# Fitting a minibinder to a Chitinivorax DUF3467 protein

The surface this binder covers is a stretch of β-sheet, with exposed backbone and a mix of polar and nonpolar side chains, plus part of a loop and a patch near the C-terminus. It belongs to a DUF3467 domain-containing protein from Chitinivorax.

Target sequence: MEPKSKSNPAGTFETDRRERRYANHLQVGYNHAEFLLDFGQLYEDSTGPLIHTRLVTGPEQLKAMTQLMQRCVEEYEDKYGLIDSPLEH

Starting minibinder, 71 residues: HDVRSPPEIIAIVLKERPGGRARLTIYYRQEIDGYTYIFPVVRNIRLSSLSPERLAFFRRASAEARRRAAQ

Folding the sequences together gives this model.
């Protein structure tokens, strides 16, 4: 069902050639102007997470990213079953 | 300037695993240098290392966190 190449469609994105980094930890800071996202990896039996990725973004962008991630979680759960991960709001 | 409030616990999640093990996650809120931070602290524990009172507390707190997440 893909008779034409998808290498040309609108929405193509570029990546640098760095390897993907695993993250199982996130901490979020915010003030009125911006959000800070600190991603890291928590190892079994470690004293704490090692933060390897620190990002800054604006409130509008953070809201859009949150909505996208929530959509992906919903599609994942529809296909593969519920994820057991309650979160305090 | 160097302002850091004491952290405040906002949620506790206890996930019990086979063999009497559990993962305890405590979510904190803390003001640091003009930002509000929300972050988890995770400990892997044996349930037997907890007093019965502390275990009951963590179980109740975790059930509450699940109820809030389901709303």
């Amino acid at each position: 069902m893909e008779p034409k190449s998808k290498s040309n469609p609108a929405g193509t994105f570029e990546t640098d050639r760095r390897e993907r980094r695993y993250a199982n930890h996130l901490q979020v800071g915010y003030n009125h102007a911006e959000f800070l996202l600190d991603f890291g990896q928590l190892y079994e039996d470690s004293t704490g997470p090692l933060i390897h990725t620190r990002l800054v973004t604006g409130p509008e962008q953070l809201k859009a990213m949150t909505q996208l991630m929530q959509r992906c979680v919903e599609e994942y759960e529809d296909k593969y079953g519920l994820i057991d991960s309650p979160l305090e709001h | 300037h160097d302002v850091r409030s004491p952290p405040e616990i906002i949620a506790i999640v206890l996930k019990e695993r086979p063999g009497g093990r559990a993962r305890l996650t405590i979510y904190y809120r803390q003001e640091i240098d003009g930002y509000t931070y929300i972050f988890p602290v995770v400990r892997n524990i044996r349930l037997s290392s907890l007093s019965p009172e502390r275990l009951a507390f963590f179980r109740r707190a975790s059930a509450e966190a699940r109820r809030r997440a389901a709303q």

The binder's third strand pairs with the target's sheet, with backbone hydrogen bonds joining binder Thr36 and Ile38 to target Tyr30 and Val28. From the second strand, binder Tyr27 rests against target Leu87.

Every structure and binding outcome here is a prediction, with no experimental measurement behind it. Each candidate mutates the working design, meaning the best binder so far.

## The third strand and the target's C-terminal patch

Q: Up, down or flat: how do Ala11 to Ser and Arg66 to Gln affect binding?

A: Flat, by prediction. Position 11 lies in the binder's first strand and position 66 in its helix. Neither holds a lasting contact with the target before or after, and the starting design stays.

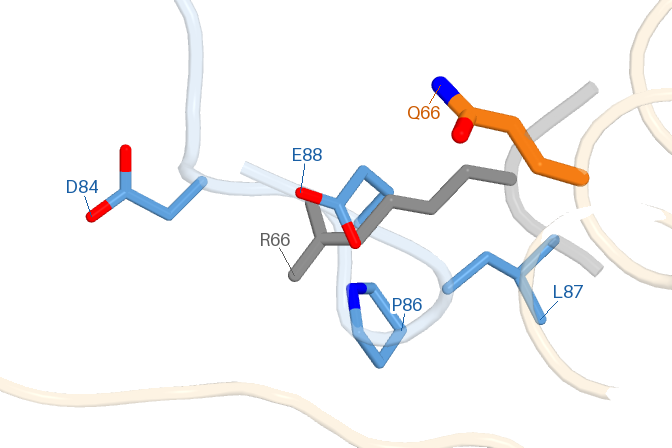
Arg66 to Gln, with the old side chain in gray, the new one in orange, and target Asp84, Pro86, Leu87 and Glu88 in blue. Here and below, any dashes link polar atoms that lie close in one sampled model; the description keeps to bonds found in a majority of the models.

Q: After Pro40 to Lys, does the binder bind more or less avidly?

A: Apparently neither; predicted binding looks unchanged. The third-strand proline sits against target His25, which lysine only grazes. Binder Tyr37 picks up target Val28 while binder Val42 lets go of target Leu42, perhaps an even trade. Proline stays.

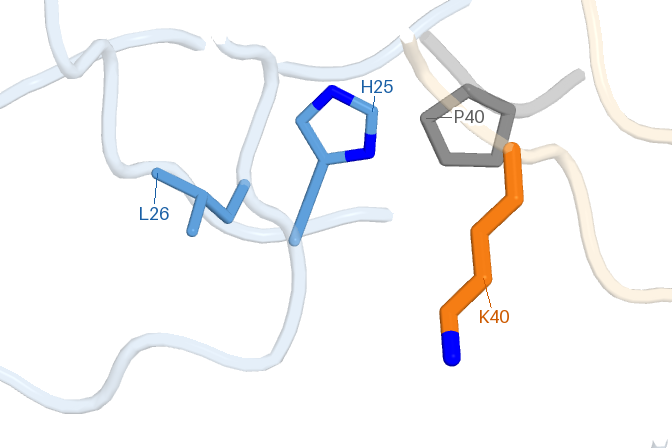
Pro40 to Lys, with target His25 and Leu26.

Q: Do Val13 to Phe and Thr25 to Val make the association less stable?

A: No, the modelled association becomes more stable. On the first strand, Val13 only brushes target Pro86, whereas phenylalanine lies against target Leu87 and Glu88. Val25, on the second strand, comes just within reach of the same pair. Binder Arg23 also gains a hydrogen bond to the backbone of target His89, and binder Arg66 a salt bridge to target Glu88.

More nonpolar cover for this patch plausibly helps, though the credit cannot be divided. Both mutations carry forward.

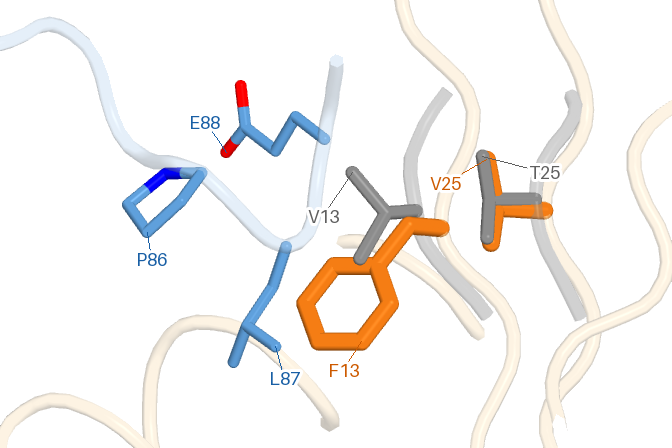
Val13 to Phe and Thr25 to Val, with target Pro86, Leu87 and Glu88.

## Along the paired strands

Q: Is binding up, down or flat with Thr36 to Tyr and Phe39 to Leu?

A: Flat, as computed. Tyr36 keeps threonine's backbone bond and packing with target Tyr30, and leucine takes over phenylalanine's contact with target Gln27. Binder Pro40 also reaches that glutamine, while binder Phe13 slips off target Glu88. Neither mutation is kept.

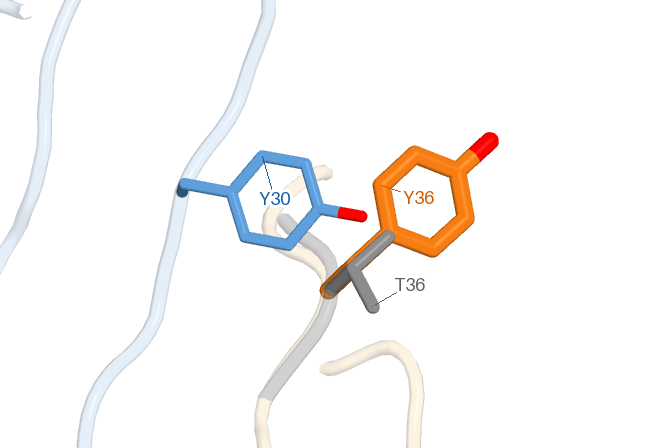
Thr36 to Tyr, with target Tyr30.

Q: Does Ile38 to Ala leave the binder holding on more or less avidly?

A: Neither, it seems, in the prediction. This position bonds to target Val28 through its backbone, which alanine can do equally well. Elsewhere, binder Lys15 replaces Arg66 as the salt-bridge partner of target Glu88, and some other contacts with the C-terminal patch lapse. Isoleucine stays.

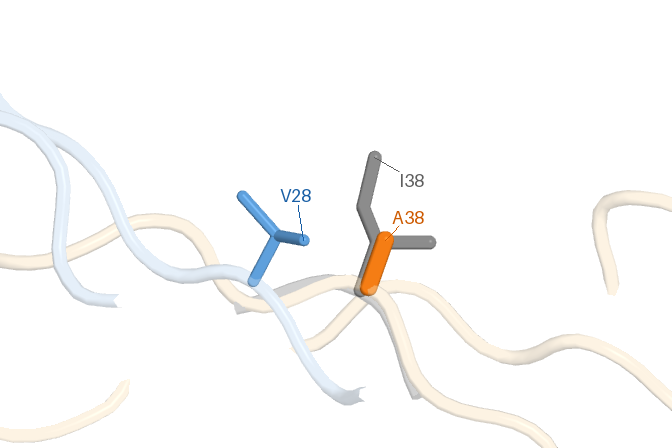
Ile38 to Ala, with target Val28.

Q: Do Gly34 to Asp and Pro40 to Lys destabilize the complex?

A: No, it is predicted to become more stable. In the loop before the third strand, glycine only skims target Tyr30 and Asn31, while aspartate hydrogen-bonds to that asparagine. Lys40 maintains the contact with target His25 and adds a hydrogen bond to the backbone of target His89.

Lysine alone makes no evident difference in the starting design, so the gain may come from aspartate, from lysine's changed surroundings, or from both. The pair joins the working design.

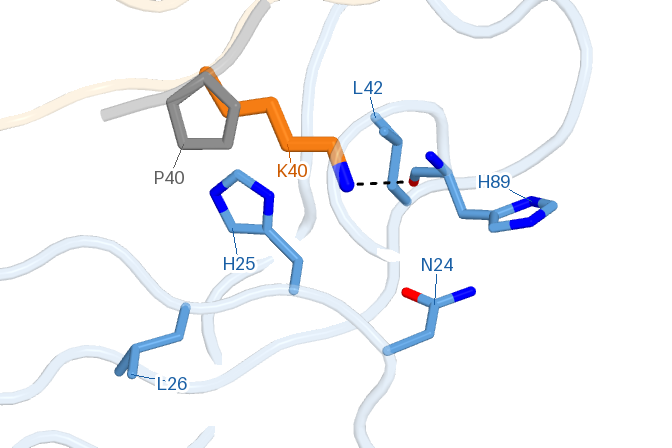
Pro40 to Lys, with target Asn24, His25, Leu26, Leu42 and His89.

Q: Up, down or flat: what does Phe39 to His do to binding?

A: Down, by a large predicted margin. Phenylalanine lies against target Gln27, but histidine finds no lasting contact. Since leucine is tolerated here, the position probably needs hydrophobic bulk more than a ring. Phe39 stays.

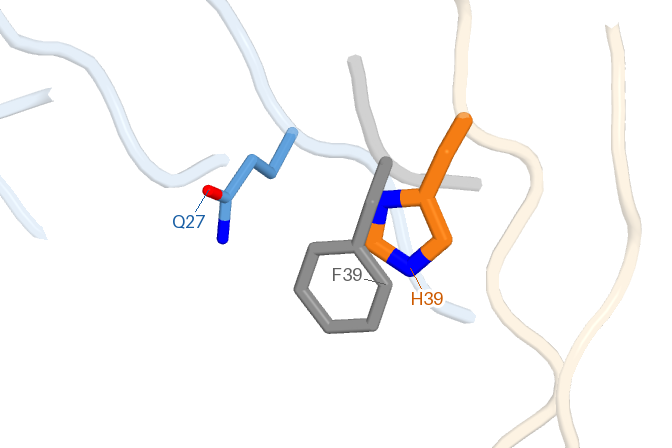
Phe39 to His, with target Gln27.

Q: After Tyr37 to Trp, is the target bound more or less avidly?

A: More avidly, the prediction suggests. Tyrosine rests on target Gly29, while tryptophan covers that glycine along with target Gln27, Val28, Leu36 and Asp38. Glycine's lack of a side chain leaves a low spot on a sheet, and the broader indole ring likely fills it better. Trp37 carries forward.

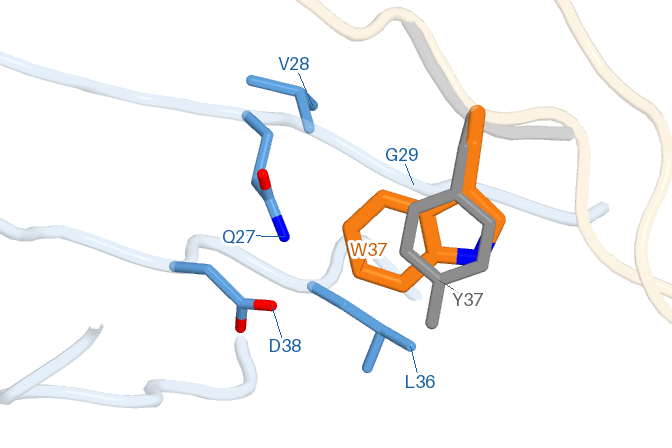
Tyr37 to Trp, with target Gln27, Val28, Gly29, Leu36 and Asp38.

Q: Do Arg23 to Tyr and Lys40 to Arg make the association less stable?

A: Yes, computed stability falls. In the working design, second-strand Arg23 now forms a salt bridge with target Glu44, which tyrosine gives up for contact with target Pro86. Arg40 keeps lysine's charge but loses its hydrogen bond to target His89.

Binder Tyr27 also loses a hydrogen bond to the backbone of target Leu87, and binder Asp34 its bond to target Asn31. New contacts from binder Lys15 to target Asp84, Ser85 and Pro86 apparently fail to compensate. Both mutations are dropped.

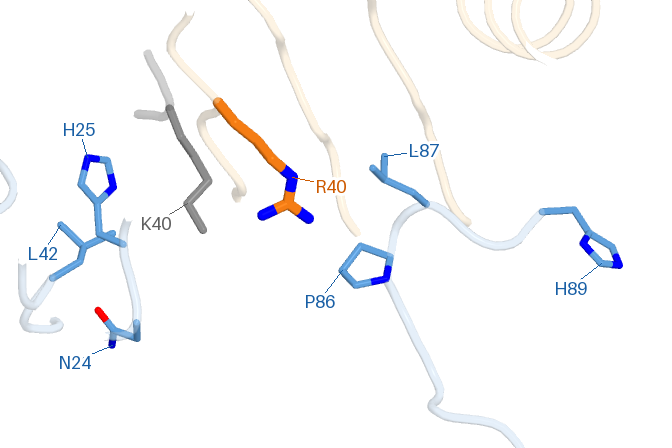
Lys40 to Arg, with target Asn24, His25, Leu42, Pro86, Leu87 and His89.

Q: Does Thr36 to Leu send binding up or down, or leave it flat?

A: Down, by prediction. The backbone bond and packing with target Tyr30 survive, although nearby binder Asp34 loses its bond to target Asn31. Threonine and the previously tolerated tyrosine both favor β-strands more than leucine does, so local strand geometry may be the cause. Thr36 stays.

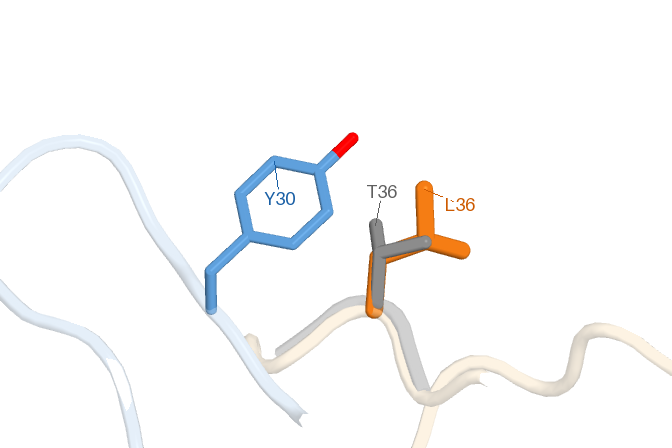
Thr36 to Leu, with target Tyr30.

Q: With Phe39 to Thr, does the binder bind more or less avidly?

A: Far less avidly, as modelled. Threonine still meets target Gln27, but binder Phe13, Tyr27 and Lys40 each lose an interaction with the target's C-terminal patch. Like histidine, threonine is more polar than phenylalanine or leucine, which again suggests a need for hydrophobic bulk. The mutation is discarded.

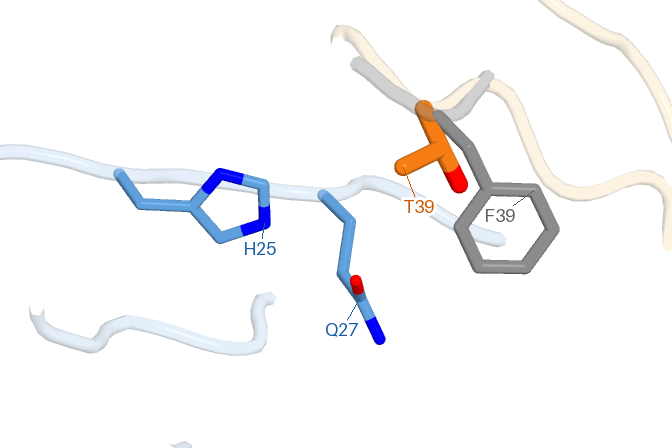
Phe39 to Thr, with target His25 and Gln27.

## Around the target's Asn31 and Glu88

Q: Is the complex less stable with Asp34 to Tyr and Arg66 to Gln?

A: Yes, it is predicted to be less stable. Tyrosine loses the loop's hydrogen bond to target Asn31 and makes only glancing contact. Glutamine turns the helix's packing and salt bridge with target Glu88 into a hydrogen bond from an uncharged side chain. Either loss could matter, and neither mutation is kept.

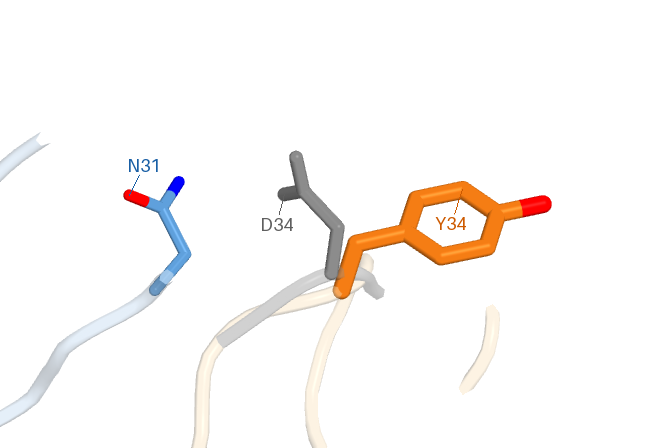
Asp34 to Tyr, with target Asn31.

Q: Up, down or flat: where does binding go with Phe13 to Leu and Ala69 to Pro?

A: Down, as computed. Leucine preserves the contacts with target Leu87 and Glu88. Proline loses alanine's light touch on target Leu87, and binder Tyr27 loses its hydrogen bond to that residue. Position 69 is helical, and proline lacks the backbone NH that a helix uses, making it a plausible cause. Both are dropped.

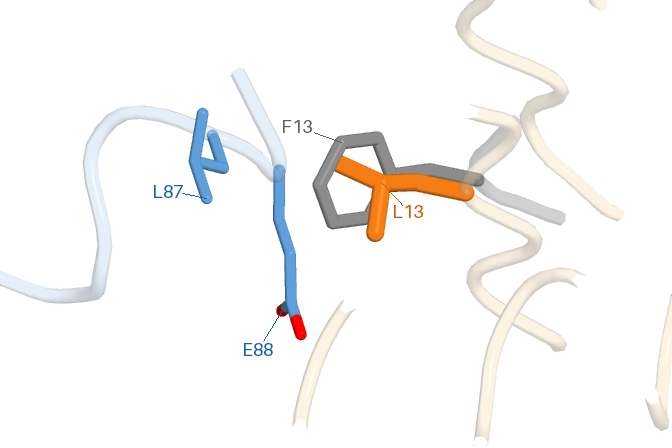
Phe13 to Leu, with target Leu87 and Glu88.

Q: After Tyr35 to Arg and Trp37 to Tyr, is binding more or less avid?

A: Much less avid, it seems, and the predicted binder sits differently on the target. Tyr35 normally nestles among target Tyr30, Asn31, Glu34 and Leu36, hydrogen-bonding to the glutamate. Arginine makes only a salt bridge to that glutamate.

Tyr37 moves into the vacated site, abandoning tryptophan's place over target Gly29. The shift suggests that the site prefers an aromatic ring, and that one ring cannot cover both places. The working design stands.

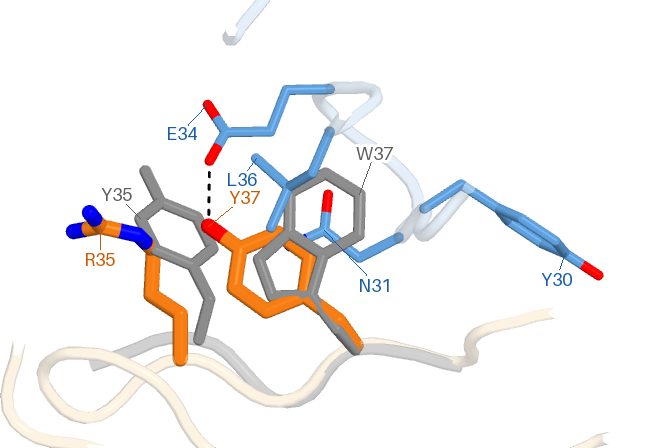
Tyr35 to Arg and Trp37 to Tyr, with the old binder overlaid on the new pose beside target Tyr30, Asn31, Glu34 and Leu36.

## The first strand and its neighbors

Q: Do Arg17 to Phe and Arg66 to Lys make the association less stable?

A: No, modelled stability is about the same. Arg17 only brushes target Glu44, so little is lost when phenylalanine makes no lasting contact. Lys66 preserves the salt bridge to target Glu88, which binder Lys15 now also leans on. Neither mutation is adopted.

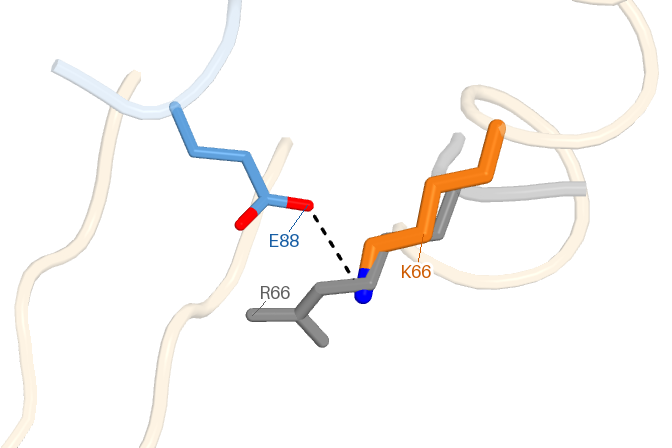
Arg66 to Lys, with target Glu88.

Q: Is binding up, down or flat after Phe13 to Leu and Asn44 to Leu?

A: Flat, by prediction. Leu13 again covers target Leu87 and Glu88. On the binder's third strand, Leu44 still lies against target Glu44, without asparagine's hydrogen bond to its backbone. This tolerance of Leu13 points toward Pro69 as the earlier problem, though neither is tested alone. The working design is unchanged.

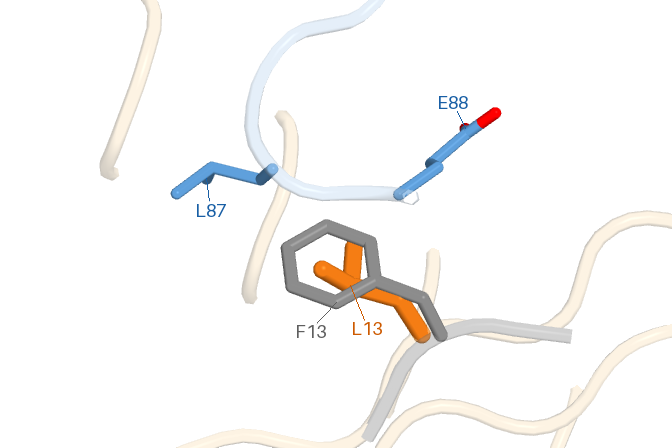
Phe13 to Leu, beside target Leu87 and Glu88.

Q: After Lys15 to Arg and Asp34 to Met, does the binder bind more or less avidly?

A: Apparently neither; computed binding looks unchanged. Both side chains at position 15 merely graze the region around target Glu88. Methionine gives up the hydrogen bond to target Asn31, so that bond seems dispensable, at least in this pairing. Neither mutation is kept.

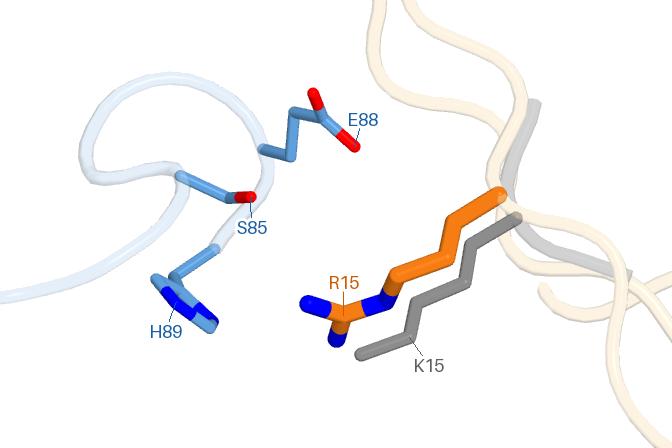
Lys15 to Arg, with target Ser85, Glu88 and His89.

## The whole interface

The best design combines Val13 to Phe, Thr25 to Val, Gly34 to Asp, Tyr37 to Trp and Pro40 to Lys. It is predicted to bind far better than the starting design, and its interface is modelled with confidence.

Final sequence: HDVRSPPEIIAIFLKERPGGRARLVIYYRQEIDDYTWIFKVVRNIRLSSLSPERLAFFRRASAEARRRAAQ

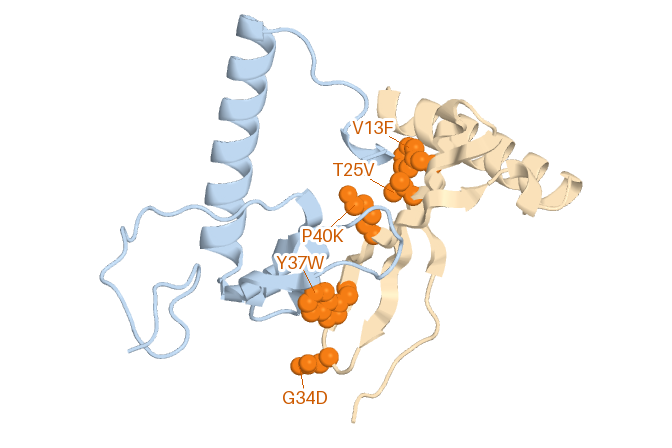
The final complex, with the target in pale blue, the binder in pale orange, and side chains that differ from the start as orange spheres.

The predictions favor a binder strand that pairs with target Val28 and Tyr30 through the backbone of positions 38 and 36. Its main side chains are tyrosine at 35 beside target Glu34, tryptophan at 37 over target Gly29, and a sizeable hydrophobic residue, phenylalanine or leucine, at 39 against target Gln27. Position 36 accepts threonine or tyrosine, and 38 can be small.

At the target's C-terminal patch, they favor phenylalanine or leucine at binder position 13, with Val25 and Tyr27 alongside. A positive charge at 66 suits target Glu88, and lysine at 40 reaches target His89. Binder Arg23 and Asp34 add polar contacts whose separate value is less certain.

Above all, the predictions argue against histidine or threonine at binder position 39 and against replacing Tyr35 and Trp37 together. They also disfavor leucine at 36, trading away the polar contacts of 23 and 40 or of 34 and 66, and probably proline in the helix.